A binder for this site has to cover a largely hydrophobic patch of β-sheet while satisfying the backbone hydrogen bonds of an exposed strand and accommodating the polar side chains around the rim. The target was an SHSP domain-containing protein from Archaeoglobales, possibly a single domain of it, and the binder was an 80-residue minibinder. Every structure and binding outcome here came from computation, not experiment.

Target sequence: MATVVCPDVFVSHDEKDENLLIDVFLPGAEKETIRLSFTKSGFCVEARDENRDITYFGCFTLAHEVFPDKAKAKFENGVLRITVPFKKEETFEIKVE

Starting binder: NEYVLPFDRQDVEEIIEIIKSGNVEALLRFLKRKAKDVDIEDIIAYAKALFEFLSNLFGVDEEEVDKFYERFVEKLREQQ

Predicted complex (target, then binder):
């Protein structure tokens, strides 16, 4: 039976507060097995490490609404590095008459 | 660090079963076990994100999910 593990995740934002930077730790995962799906409220990831017979699977909520169609991901050194733009809270200055 | 609430495969399967049963109180208990020190608005936000996962990524019937969500939020508001 395969072992199923929820990967560790670390979330930050870039210096301009325009993108979330998401690191998903998938040690030993094969790049071609990685499946990453986004909604505006979070993401799910699945991956396989065939040598250890491990399936990584997890869904994760995010504190910010994101633009899922603009997410970009790069896998290197056992880490899936995701950049996704997010919605900032809108403020409106109200004119006082 | 930004807040992230993880759901593993067993969590997702359990939530799907809860929705099929119509048991909104079971979802509340599940989310309270999952998240420490949550208020009602945090619970509602987590449920909303979960329902987006279920309908968009796992193919659960959107109408069924929306109906359950409305009952869930109504139940929570009654407890306020």
């Amino acid at each position: 039976m395969a072992t199923v593990v929820c990967p560790d995740v670390f979330v930050s934002h870039d210096e301009k507060d325009e993108n979330l930077l998401i690191d998903v730790f998938l040690p030993g995962a094969e790049k071609e097995t990685i499946r990453l799906s986004f909604t505006k409220s979070g993401f799910c990831v699945e991956a396989r490490d065939e040598n250890r017979d491990i399936t990584y699977f997890g869904c994760f909520t995010l504190a910010h609404e994101v633009f899922p169609d603009k997410a970009k991901a790069k896998f290197e050194n056992g880490v899936l590095r995701i950049t996704v733009p997010f919605k900032k809270e809108e403020t409106f200055e109200i004119k006082v008459e | 660090n930004e807040y992230v609430l993880p759901f593993d495969r067993q969590d997702v399967e359990e939530i799907i079963e809860i929705i099929k049963s119509g048991n909104v109180e079971a979802l509340l208990r599940f989310l309270k076990r999952k998240a420490k020190d949550v208020d009602i608005e945090d619970i509602i936000a987590y449920a909303k994100a979960l329902f987006e996962f279920l309908s968009n990524l796992f193919g659960v019937d959107e109408e069924e999910v929306d109906k359950f969500y409305e009952r869930f939020v109504e139940k929570l508001r009654e407890q306020q």

In the starting model, binder L5 and F7 paired as a strand with target T61 and C59, while F53, L57 and F58 on the binder's third helix lay against the sheet. Each mutant was built on and compared with the incumbent, the best design so far. Substitutions always refer to the binder.

D8Y was predicted to bind far worse. The loop aspartate had only grazed target C6 and F57, and the mutant could not be placed reliably. A bulky ring may have fitted poorly at the end of the binder's strand.

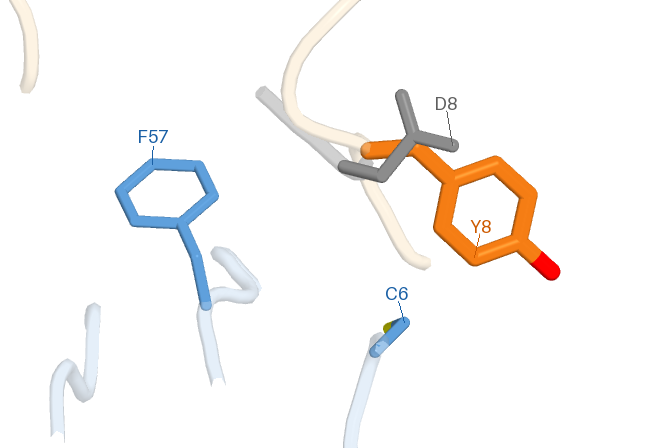
D8Y near target C6 and F57, with the old side chain gray, the new one orange and target residues blue. Dashes in these pictures mark polar contacts in a single prediction; the text goes by what most predictions agree on, which may be fewer bonds.

For Y3F, P6F and R9H together, the predicted effect was negative. Binder P6 had rested on target F60 and R9 had formed a salt bridge with target E46, whereas Y3 made little contact. No dependable complex emerged. Losing proline's rigidity or arginine's reach could have mattered, but neither was tested alone.

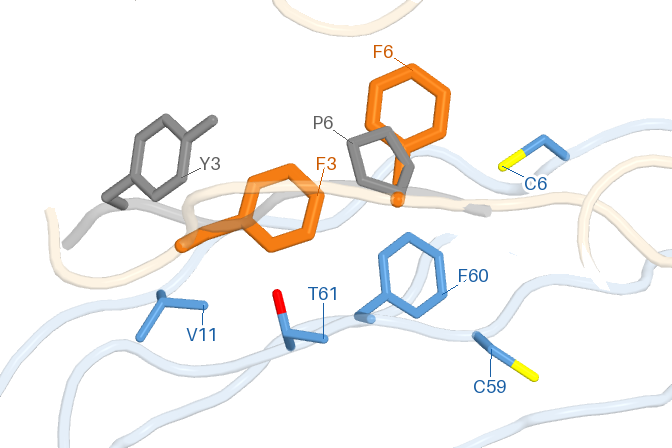
Y3F and P6F with target C6, V11 and C59–T61.

F7L with F53N gave far lower predicted affinity. Both phenylalanines had contacted target C59 and T61, and F53 also covered target G42–C44 and F60. The mutant's pose was uncertain, though a polar amide would plausibly be unwelcome on such a nonpolar surface.

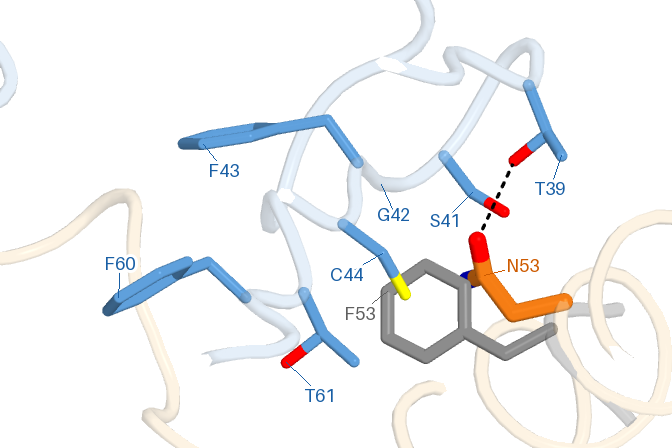
F53N with target T39, S41–C44, F60 and T61.

E2F left predicted affinity about the same. The glutamate had just brushed target A63, while the ring reached target V11, H13, L20, H64 and F86. Binder F7 meanwhile lost its packing against target C59, perhaps offsetting the gain.

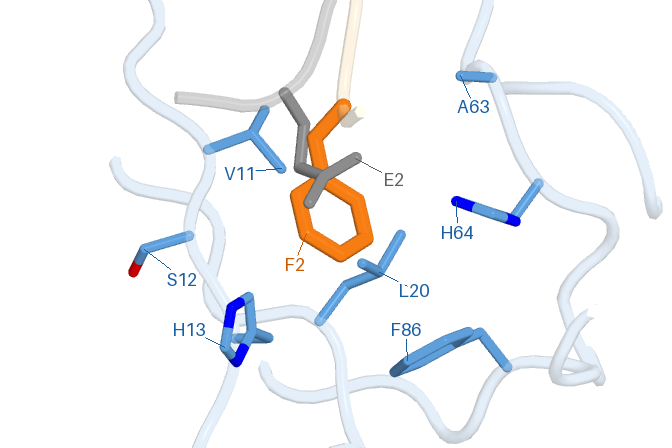
E2F among target V11–H13, L20, A63, H64 and F86.

The mutant carrying L5E, A49R and E52D was predicted to bind worse. Binder L5 and A49 had met target T61, and E52 had hydrogen-bonded to target T39 and S41. The new model was too uncertain to interpret, although two added charges beside T61 could have been costly to bury.

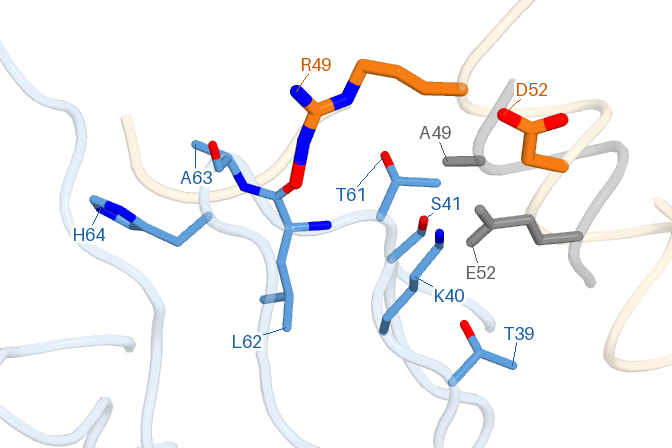
A49R and E52D with target T39–S41 and T61–H64.

E52D with F53I had a positive predicted effect and became the incumbent. The shorter acid kept a hydrogen bond to target S41 but let go of T39 and K40. Isoleucine touched only target G42 and C59, and binder L5 lost one hydrogen bond to target T61. These thinner contacts did not explain the gain, and neither substitution could be credited alone.

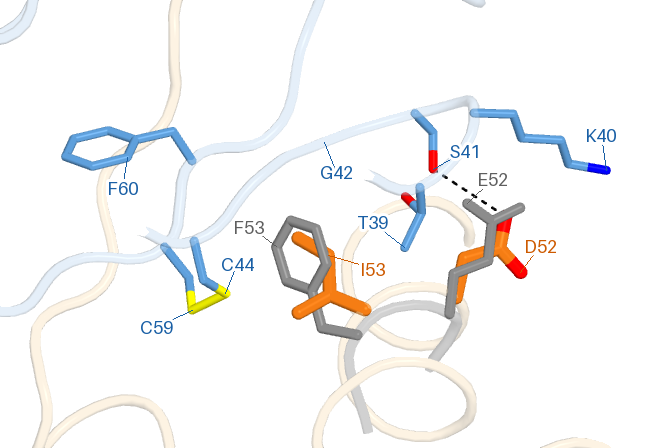
F53I and E52D with target T39–G42, C44, C59 and F60.

With E2K, predicted binding was essentially unchanged. In the new incumbent, the glutamate had hydrogen-bonded to target H13 and H64 and lain against V11 and L20. Lysine made no lasting contact, suggesting that those interactions contributed little from this position.

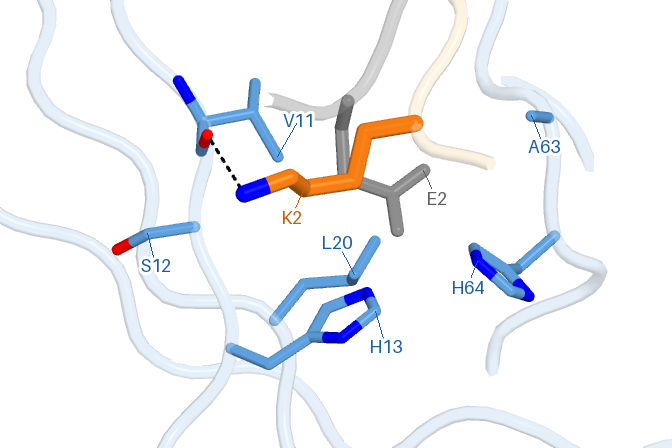
E2K near target V11–H13, L20, A63 and H64.

Predicted affinity was lower for N1D with D52S. The terminal residue went from glancing contact to none that persisted. Serine, shorter and uncharged, only skimmed target T39 and S41, so the loss of aspartate's hydrogen bond to S41 was a plausible cause.

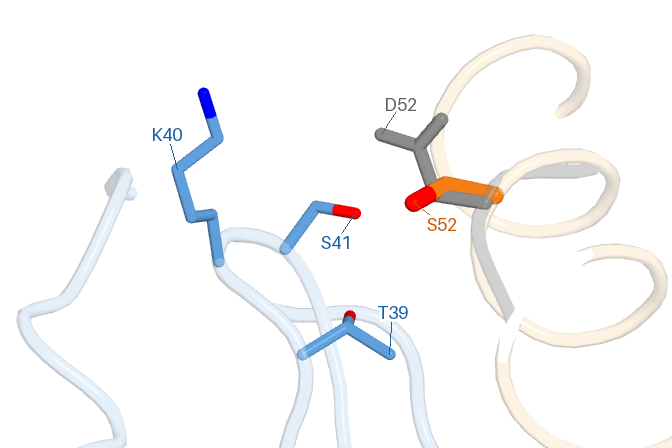
D52S beside target T39, K40 and S41.

Combining F7G, D52S and L57Y had a strongly negative predicted effect, and no credible pose was found. Glycine removed the ring from target C59 and T61 and probably loosened the binder's strand. Serine again replaced the partner of target S41, and tyrosine put more bulk where leucine had fitted against target S37, T39 and C44.

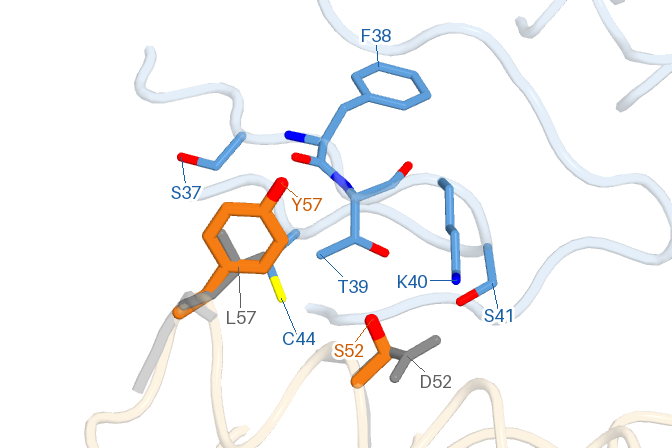
L57Y and D52S, with the mutant laid onto the earlier design's pose, beside target S37–S41 and C44.

A49P with L50R was predicted to bind much worse. Alanine had sat against target T61, with leucine at the edge of contact. The mutant had no well-defined placement. Proline tends to break a helix, and arginine brought a charge into a nonpolar position, so either could have disturbed the binder's fold.

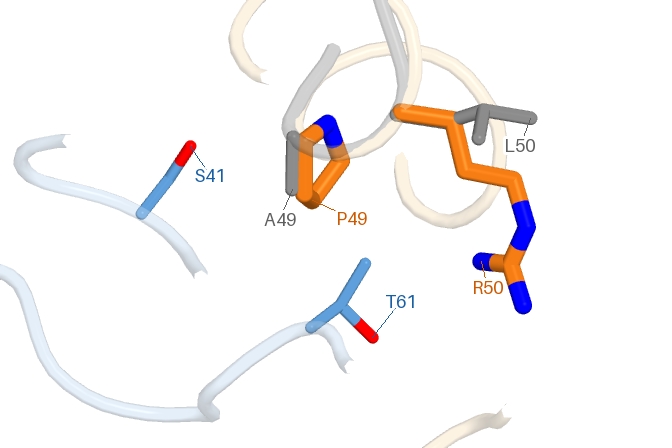
A49P and L50R near target S41 and T61.

The predicted effect of D8N was neutral. Both side chains lay against target C6. Considered alongside D8Y, this suggested that size mattered more than charge here.

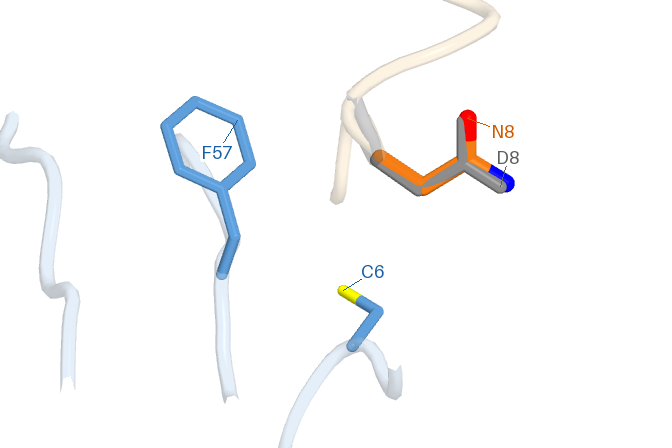
D8N beside target C6 and F57.

R9V, I53M and L57G together lowered predicted affinity sharply. Valine contacted target V4 and F57 but could not form the salt bridge to target E46. Methionine recovered the broad footprint of the original phenylalanine, and binder V12 reached target F57. Glycine, however, abandoned target S37, T39 and C44, and may also have weakened the helix. Wider contact at one position did not rescue the combination.

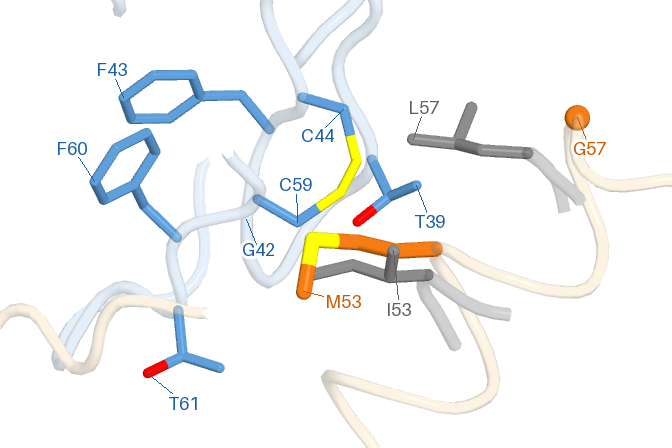
I53M and L57G with target T39, G42–C44 and C59–T61.

Y46H was predicted to bind far better and became the incumbent. Tyrosine had scarcely reached target T61, whereas histidine hydrogen-bonded to it and nestled against target T61, L62 and A63. The smaller polar ring seemingly allowed closer seating, since binder Y3, V4 and A49 gained contacts with target H64, L62 and S41, respectively. The salt bridge from binder R9 to target E46 disappeared, so it was apparently dispensable in this arrangement.

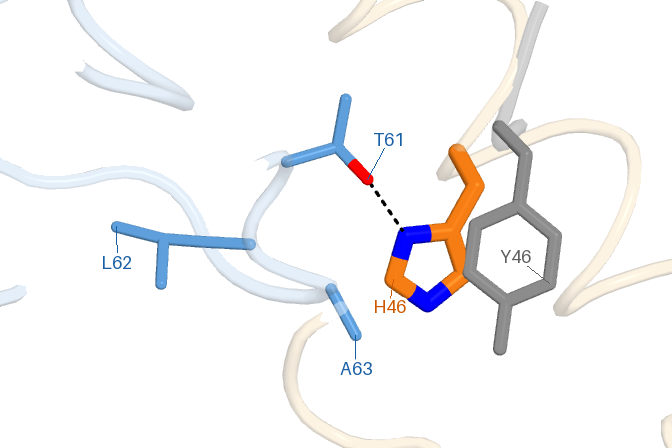
Y46H against target T61, L62 and A63.

For Y3N with F7L, predicted affinity was lower. Asparagine gave up tyrosine's packing on target H13 and H64 and its backbone bond to target A63. Leucine preserved the pairing with target C59 but no longer reached T61. Binder E2 picked up target V11 and H13, yet binder V4 and H46 both slipped off target L62, and H46 lost its packing on T61, suggesting a wider loosening.

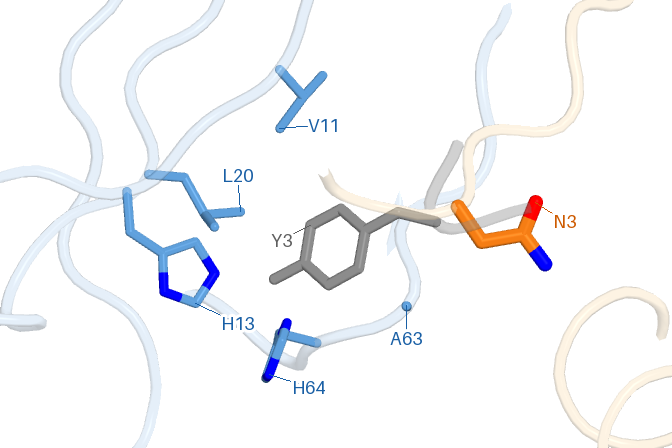
Y3N near target V11, H13, L20, A63 and H64.

The predicted effect of Y3E, V4I and V38A was positive, and all three passed into the incumbent. Glutamate retained the backbone bond to target A63 and added hydrogen bonds to target H13 and H64, whose rings can donate to a carboxylate. Isoleucine kept valine's contacts with target V11, F60 and L62 and extended to F43. Binder position 38 stayed off the interface. The first two substitutions were the likelier contributors, though none was isolated.

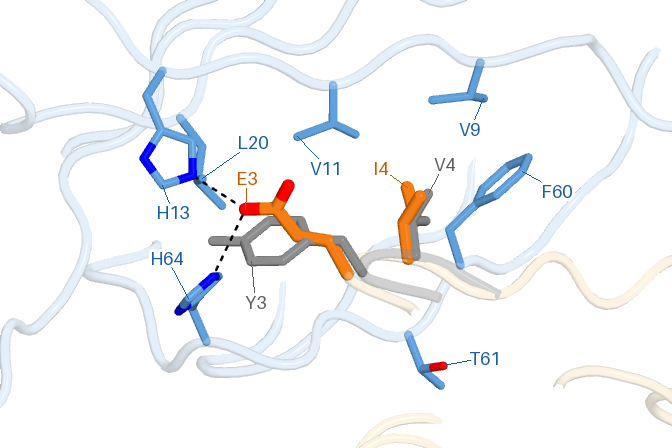
Y3E and V4I with target V9, V11, H13, L20, F60, T61 and H64.

D61S with E64T made no appreciable difference to predicted binding, and the incumbent stayed. Neither binder position engaged the target steadily before or after.

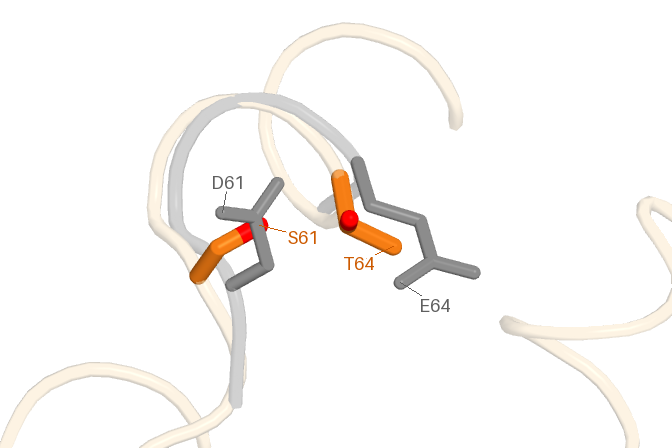
D61S and E64T, with no target residue close enough to be drawn.

The best design overall carried Y3E, V4I, V38A, Y46H, E52D and F53I. It had a confidently modelled interface and was predicted to bind far better than the start.

Final binder: NEEILPFDRQDVEEIIEIIKSGNVEALLRFLKRKAKDADIEDIIAHAKALFDILSNLFGVDEEEVDKFYERFVEKLREQQ

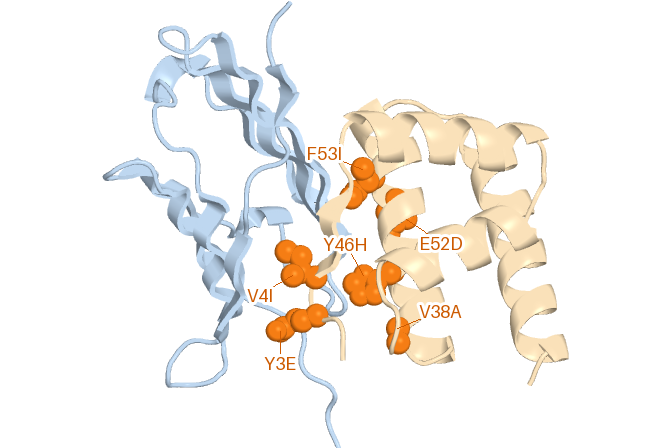
The whole final complex, with the target pale blue, the binder pale orange and side chains that differ from the start as orange spheres.

For this target, the predictions favored a binder strand paired with target C59, T61 and A63, with a branched hydrophobic residue at binder position 4 against target V11, F43, F60 and L62, proline at 6 and phenylalanine at 7. On the binder's helix, they favored a small residue at 49 and nonpolar side chains at 53, 57 and 58 over target G42, C44, F57 and C59. The preferred polar residues had specific partners: binder E3 with target H13 and H64, binder D52 with target S41, and binder H46 with target T61, the best-supported single gain.

The predictions disfavored a bulky ring at binder position 8. They also disfavored combinations that shrank binder F7, placed glycine or proline in the contacting helix, or added charges near target T61, although individual blame was uncertain. Binder positions 2, 61 and 64 tolerated the changes tried, and additional contacts alone did not guarantee higher predicted affinity.